# Changes to a minibinder against a streptococcal plasmid recombination protein

The surface covered on this Streptococcus plasmid recombination protein combined an exposed strand edge with helical faces bearing aromatic and aliphatic side chains. Across it lay a 66-residue minibinder made of a short strand, two helices and connecting loops. All structures and binding effects described here were computed, not measured.

Target sequence: MAHLEKYSRAQLGHILKHDSRAKDLNGNYIKFGNEEIDTSRTHLNYNLHERKDGISDYDFVKNRAMEFLAKNVRKREDVNWVGSWVITLPESLQGASEAQKRKFFEVCHDFLGKRYGFDNIVGAYVHLDETTPHMHTKITPVFYDE

Starting binder: MYRFGDFSEEEVFKPPSPDEDSDENLMQAAFIYSLLDGKPVKGSKIKFSPEVLERARKRQMEKINA

Predicted structure:
Amino acid sequence: MAHLEKYSRAQLGHILKHDSRAKDLNGNYIKFGNEEIDTSRTHLNYNLHERKDGISDYDFVKNRAMEFLAKNVRKREDVNWVGSWVITLPESLQGASEAQKRKFFEVCHDFLGKRYGFDNIVGAYVHLDETTPHMHTKITPVFYDE
Amino acid sequence: MYRFGDFSEEEVFKPPSPDEDSDENLMQAAFIYSLLDGKPVKGSKIKFSPEVLERARKRQMEKINA
């Protein structure tokens, strides 16, 4: 299964922390909704799109929005700042090796990067610590008009 | 010129430009499109023939299994 979700400025902190499995001050993973996280498996998660800019996912999204929305400030809270493609491992691959599962998500990441621009990708987080392996790819909606 | 836009599931399956019509781009798009299973993009005019979908599945599975 694959689908696109869209998020506004107000939602960014929670959804980006959830993707990266950020922890609160007590060391507990931050949840968004009623996820059932198997904490014994969280170390298996990985990111296919590590940026080298030295800033957080939140600051990456904020900086791009501020750069490209500057002339329409009053609409900043009315627009989606990030899209998220959620791609779930198909049933036919659920018995596959971990290397094969990674290759599947790599195909998906490559497709999204080619279509949206790799410079727009915030991160591509593969979660193996829930019921079914899935990838969250967060993308900033900066497009070139020809 | 860059703009801050919105997303659509249909938009991701369009060619990025008229001259980016490589076979690999078609195979990746058709493969990902098949993952939408049972949830077609409303109002979309983008379609893949059964032959293209099967070819895409085989090609991407070869990469995955290699």
């Amino acid at each position: 299964m694959a689908h696109l979700e869209k998020y506004s400025r107000a939602q960014l902190g929670h959804i980006l922390k959830h993707d990266s499995r950020a922890k609160d001050l007590n060391g507990n993973y931050i949840k968004f909704g009623n996820e059932e996280i198997d904490t014994s498996r969280t170390h298996l998660n990985y990111n296919l799109h590590e940026r080298k800019d030295g800033i957080s996912d939140y600051d990456f999204v904020k900086n791009r929005a501020m750069e490209f929305l500057a002339k329409n400030v009053r609409k900043r809270e009315d627009v989606n700042w990030v899209g998220s493609w959620v791609i779930t491992l198909p049933e036919s691959l659920q018995g596959a090796s971990e290397a094969q599962k990674r290759k599947f998500f790599e195909v998906c990441h490559d497709f999204l990067g080619k279509r949206y621009g790799f410079d727009n990708i915030v991160g591509a987080y593969v979660h193996l610590d829930e019921t079914t392996p899935h990838m969250h790819t967060k993308i900033t909606p900066v497009f070139y008009d020809e | 010129m860059y703009r801050f836009g919105d997303f659509s599931e249909e938009e991701v399956f369009k060619p990025p430009s008229p001259d980016e019509d490589s076979d690999e781009n078609l195979m990746q798009a058709a493969f990902i499109y098949s993952l939408l299973d049972g949830k077609p993009v409303k109002g979309s005019k983008i379609k893949f023939s059964p032959e293209v979908l099967e070819r895409a599945r085989k090609r991407q599975m070869e990469k995955i299994n290699a």

The binder's strand paired with target Phe143 and Asp145, and the following loop reached target Lys6 and Arg115. Its first helix lay against target Phe111 and its second against target Gln100 and Phe104. Each mutant was compared with the current lead, initially this design.

## K14E/S17P

Predicted affinity for K14E/S17P went down. Binder Lys14 had hydrogen-bonded through its backbone to target Arg115, while binder Ser17 had no lasting contact. The mutant could not be placed reliably, so the effects of reversing a charge and stiffening the loop remained unresolved.

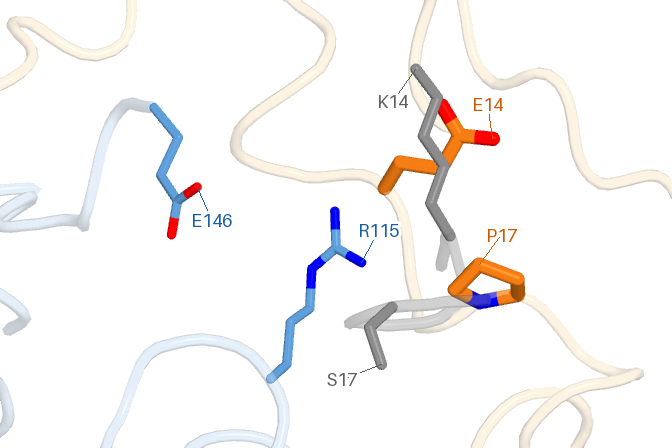
K14E/S17P is shown near target Arg115 and Glu146, with old side chains gray, new ones orange and target residues blue. These views use one predicted model apiece and draw its polar contacts as dashes; only those that persist from model to model count as bonds in the text.

## F7L/K14E

With F7L/K14E, binding was expected to be poorer. The binder's loop residue Phe7 had rested against target Leu4, Tyr116, Pro141 and their neighbors. Leucine offers less surface, but no dependable complex emerged, and K14E, shared with the previous mutant, could equally have been responsible.

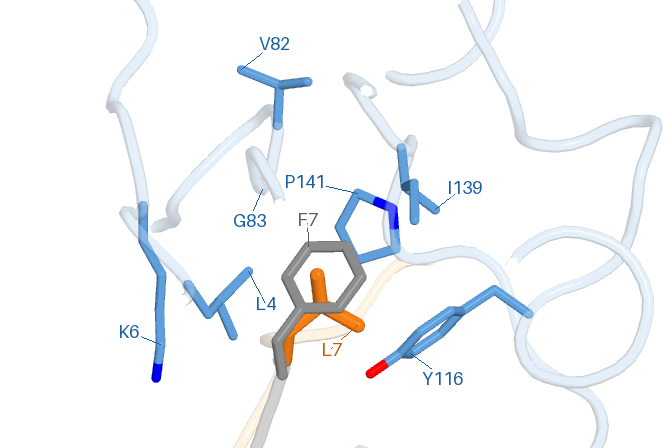
F7L is shown among target Leu4, Lys6, Tyr116 and Pro141.

## S8I/A29W

Introducing S8I/A29W weakened predicted binding. Binder Ser8 had no regular partner, whereas Ala29, in the first helix, sat against target Phe111. Tryptophan may have crowded that spot, although the mutant's placement was uncertain.

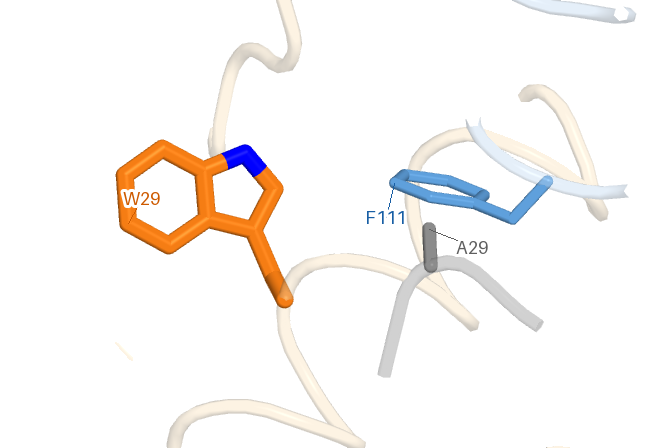
A29W is overlaid on the earlier pose beside target Phe111.

## F7D/Q28W/Q60W

Calculations indicated that F7D/Q28W/Q60W was roughly neutral toward complex formation. Binder Asp7 only grazed target Lys6, giving up the ring's broad contacts. On the binder's helices, Trp28 lost glutamine's hydrogen bond to target Asp110 but lay against target Phe111 and Arg115, while Trp60 covered target Phe104, Val107 and Cys108. The binder shifted and lost some strand pairing. Gains may have offset losses, and the current lead stayed.

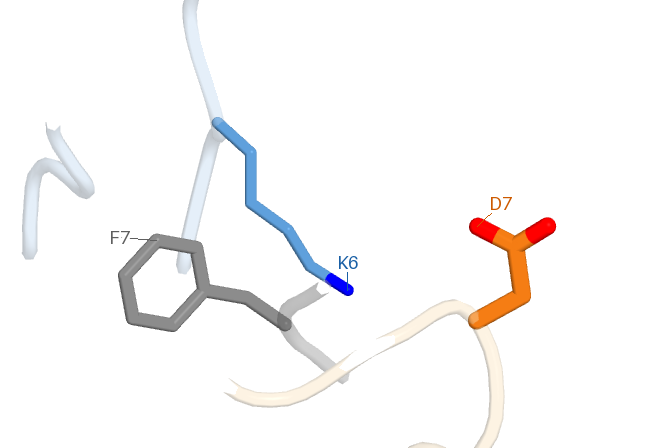
F7D is shown by target Lys6, with the old binder overlaid on the new pose.

## R3N/F13I

R3N/F13I came back with lower predicted affinity and no trustworthy placement. Binder Arg3 had lain along target Phe143 and formed a salt bridge with target Asp145, which neutral asparagine cannot do. Binder Phe13 had only brushed target Arg115, but its part could not be excluded.

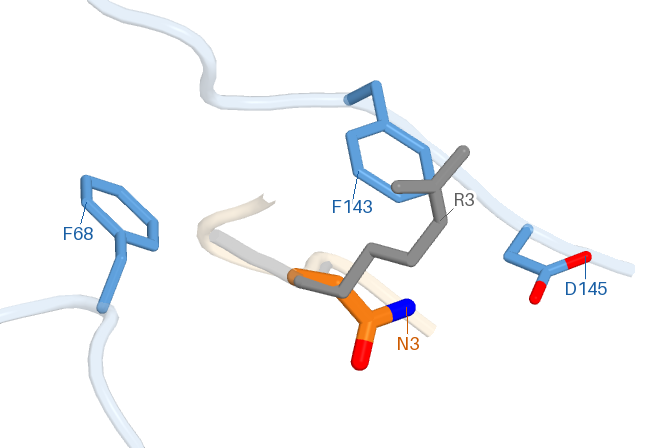
R3N is shown with target Phe68, Phe143 and Asp145.

## Y2A/G5D/Q60N

Predicted affinity fell for Y2A/G5D/Q60N. Binder Tyr2 had nestled against target Phe68, Val142 and Tyr144, binder Gly5 had bonded to the backbone of target Pro141, and binder Gln60 was peripheral. Losing the ring or glycine's flexibility might have mattered, but the complex was too uncertain to tell.

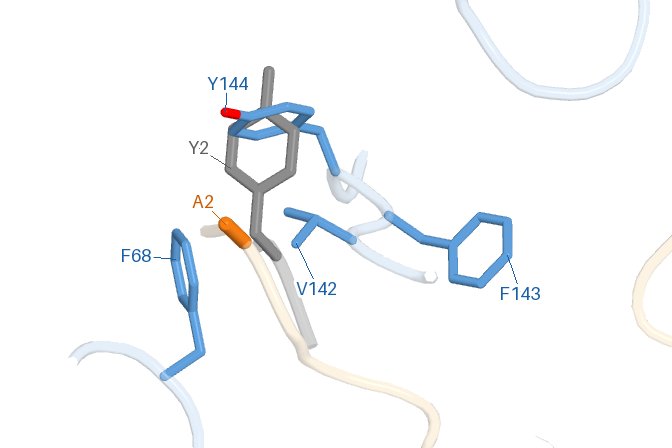
Y2A is shown beside target Phe68, Val142 and Tyr144.

## E11D/N65Q

With E11D/N65Q, binding was predicted to be better, and this mutant became the current lead. Binder residue 11 lost a faint contact with target Arg115, and residue 65 still hydrogen-bonded to target Gln100, now through its backbone. Binder Leu36 gained contact with target Trp85. These small differences did not clearly explain the gain.

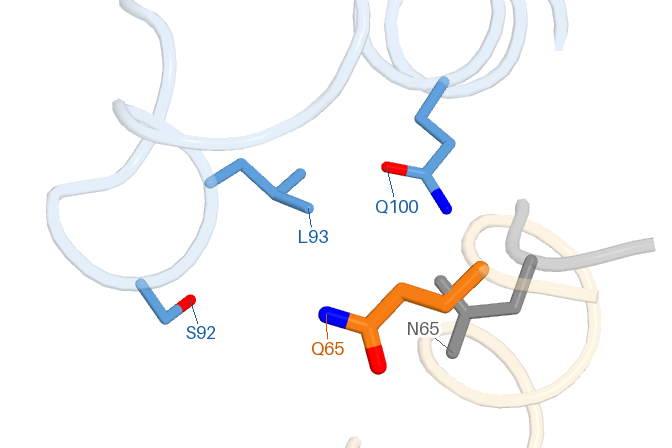
N65Q is shown near target Ser92, Leu93 and Gln100.

## K39D/I64V

Introducing K39D/I64V greatly weakened modelled binding, leaving no reliable arrangement. Binder Lys39 had no steady partner, but Ile64, in the second helix, had fitted against target Leu93, Gln100, Lys103 and Phe104. Valine may have underfilled that patch, though the charge reversal could also have contributed.

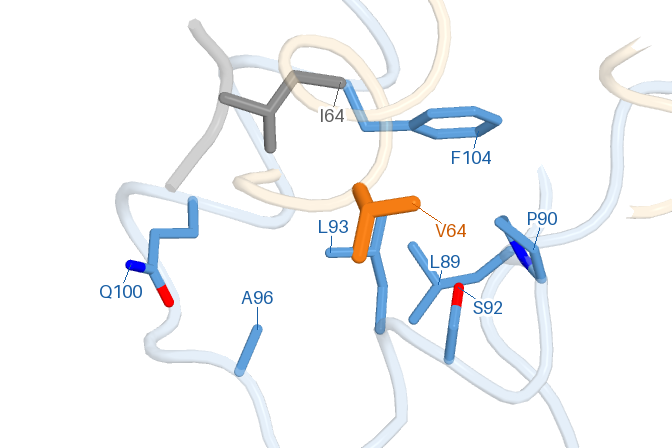
I64V is overlaid on the earlier pose near target Leu93, Gln100 and Phe104.

## D6T/V12I/K14P

Calculations indicated that D6T/V12I/K14P favored complex formation, and all three loop changes were carried forward. Binder Ile12 met target Leu4 and Trp85, where valine had met target Phe111, Arg115 and Tyr116. Binder Pro14 leaned on target Arg115 in place of a backbone hydrogen bond, while binder Thr6 stayed marginal. The binder shifted, its Gly5 and Asp11 gaining backbone hydrogen bonds to target Asn80 and Tyr116, respectively. The loop may therefore have seated better as a whole.

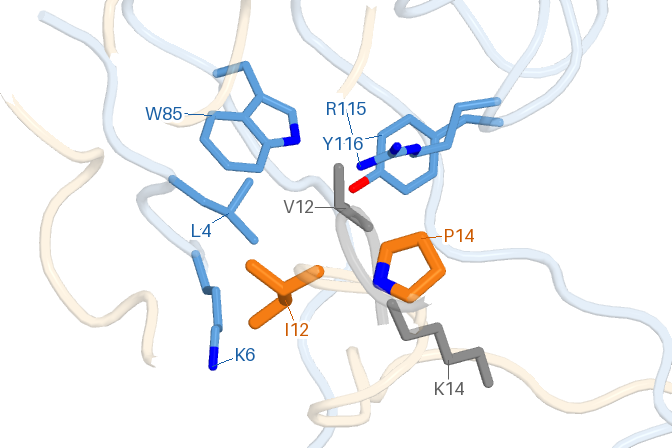
V12I/K14P is shown near target Leu4, Trp85 and Arg115, with the old binder overlaid on the new pose.

## F7Y/Q28F

F7Y/Q28F registered a drop in predicted affinity. Binder Tyr7 added a hydrogen bond to the backbone of target Gly83. Binder Phe28 stayed against target Phe111 but could not keep glutamine's bond to target Arg115, which also lost its bond to binder Ile12. Those losses may have outweighed the gain.

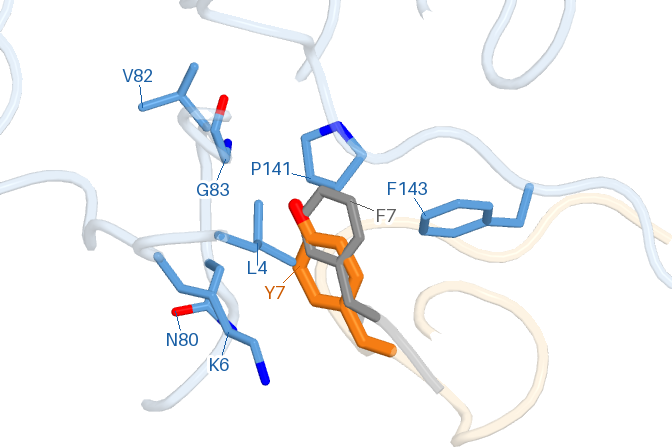
F7Y is shown among target Leu4, Asn80, Gly83 and Phe143.

## M27V/I64E

Predicted affinity for M27V/I64E dropped sharply, with no credible placement. Binder Met27 had touched target Phe111, and binder Ile64 target Gln100 and Phe104. Burying glutamate against a ring is costly and valine is a poor helix former, so either change could have hurt.

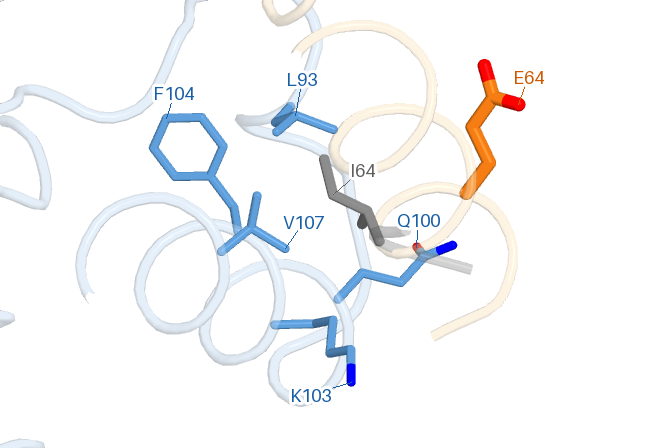
I64E is overlaid on the earlier pose by target Gln100, Lys103 and Phe104.

## R3G/F31I

With R3G/F31I, binding was expected to be far poorer. In the current lead, Phe31 reached from the first helix to target Ala2, Trp85, Ile87, Phe111 and Leu112. Isoleucine probably could not span this hydrophobic patch, and glycine removed the side chain bridging to target Asp145. No convincing complex was available to check either idea.

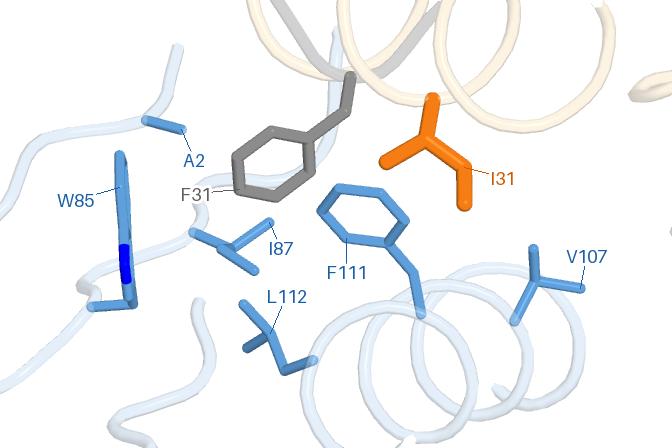
F31I is shown among target Trp85, Ile87, Phe111 and Leu112.

## F7M/L35E/K63L

Introducing F7M/L35E/K63L greatly weakened predicted binding. Binder Met7 kept most of the ring's partners, and binder Leu63 touched target Val107 as lysine had. Binder Glu35, however, abandoned leucine's contact with target Phe104 and merely skimmed target Ser92, suggesting that charge suited this loop position poorly.

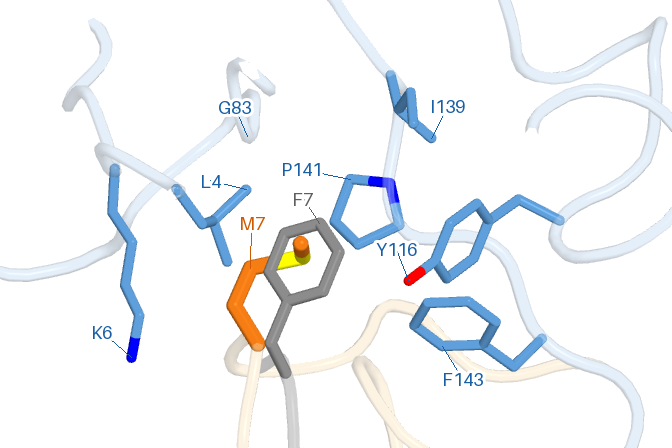
F7M is shown with target Leu4, Lys6, Pro141 and Phe143.

## M1H/F31Y/L35D

Calculations indicated that M1H/F31Y/L35D disfavored complex formation. Binder His1 preserved the backbone pairing with target Asp145. Binder Tyr31 left target Trp85 and Ile87 and bonded to the backbones of target Val107 and Cys108, perhaps to satisfy its hydroxyl. Binder Asp35, like glutamate before it, lost target Phe104.

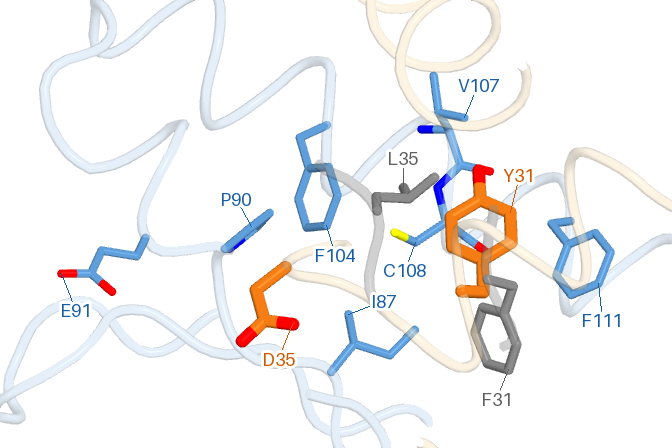
F31Y/L35D is shown near target Pro90, Phe104, Val107 and Cys108.

## V41I/Q60L/Q65N

V41I/Q60L/Q65N came back with higher predicted affinity and became the current lead. The binder's loop residue Ile41 kept valine's partners, target Ala2 and Trp85, while binder Leu60 only grazed target Val107. The restored binder Asn65 hydrogen-bonded to target Gln100, which glutamine by then scarcely reached, and binder Met61 regained target Leu93. A snugger fit was plausible, but no single change could be credited.

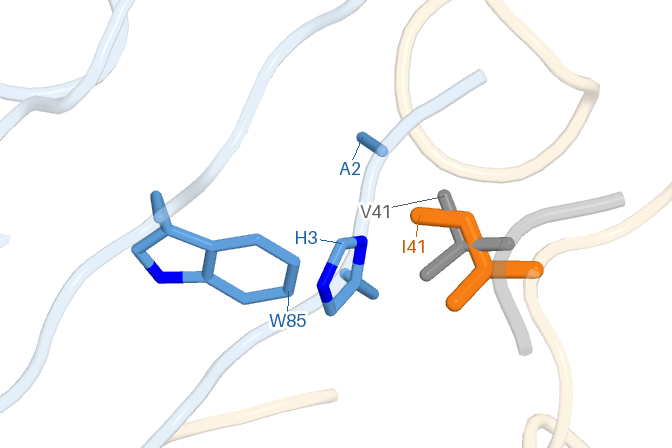
V41I is shown beside target Ala2, His3 and Trp85.

## F4I/F7W/M27I

Predicted affinity for F4I/F7W/M27I fell steeply. The binder's strand residue Phe4 had sat among target Ala65, Phe68, Leu69, Trp81, Pro141 and Val142, of which isoleucine reached only Leu69. Binder Trp7 spread more widely and binder Ile27 retained target Phe111, but binder Gly5 lost its bonds to target Asn80. The underfilled pocket seemed the likeliest cause.

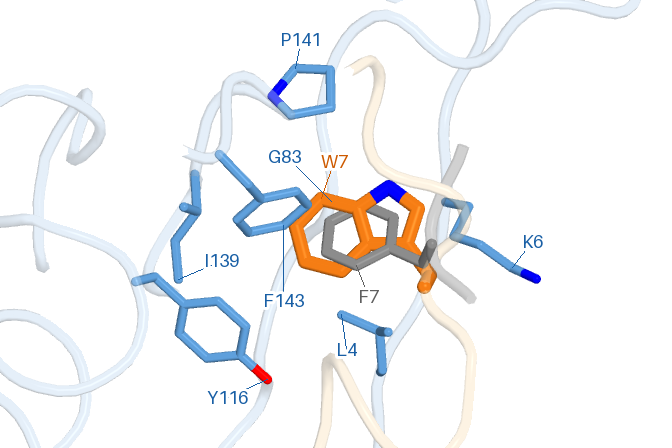
F7W is shown among target Leu4, Tyr116, Ile139 and Phe143.

## M1N/G5W/P14Q

With M1N/G5W/P14Q, binding was predicted to be much poorer. Binder Asn1 still paired with target Asp145 but lost target Val73, and binder Gln14 stayed on target Arg115. Binder Trp5 met target Tyr116 and Phe143 while losing glycine's bonds to target Asn80. Its bulk may have dislodged binder Phe4, which parted from target Ala65, Leu69 and Trp81.

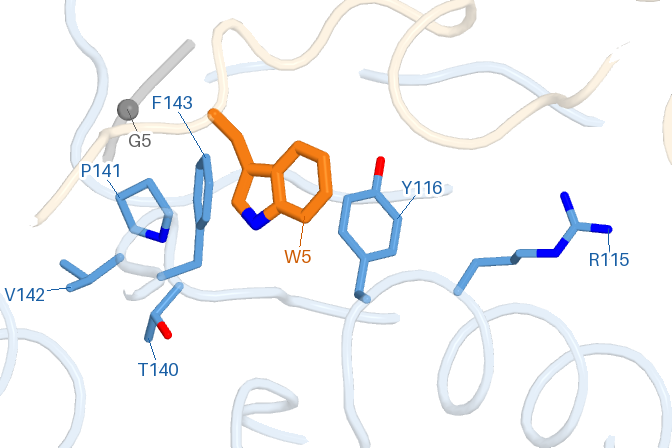
G5W is shown near target Tyr116, Pro141 and Phe143, with the old binder overlaid on the new pose.

## The final design and what the target wanted

The best design carried D6T/E11D/V12I/K14P/V41I/Q60L, with position 65 back at asparagine. Its interface was modelled with confidence, and its predicted binding was far better than the starting binder's.

Final binder: MYRFGTFSEEDIFPPPSPDEDSDENLMQAAFIYSLLDGKPIKGSKIKFSPEVLERARKRLMEKINA

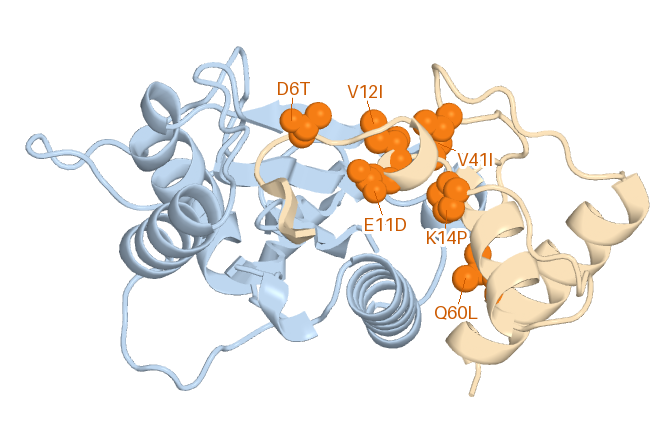
The final complex is shown with the target pale blue, the binder pale orange and side chains that differ from the start as orange spheres.

The predictions favored a binder strand paired with the target's edge, carrying aromatic Tyr2 and Phe4 by target Phe68, Arg3 opposite target Asp145, and a small Gly5 just beyond. In the binder's loop they favored Thr6, Ile12 and Pro14 together, the isoleucine reaching target Leu4 and Trp85. Binder Phe7 was retained, although one mutant with aspartate there broke even.

Farther along the binder, they favored nonpolar side chains: Phe31 and Ile41 by target Trp85, and Leu35 and Ile64 on target Phe104. The binder's amides Gln28 and Asn65 supplied hydrogen bonds to target Arg115 and Gln100, respectively.

Because changes always came in groups, the cautions remained inferences. The predictions argued against shrinking binder positions 2, 3, 4, 31 or 64, enlarging position 5, adding a hydroxyl at 31, or placing acidic side chains at 14, 35 or 64.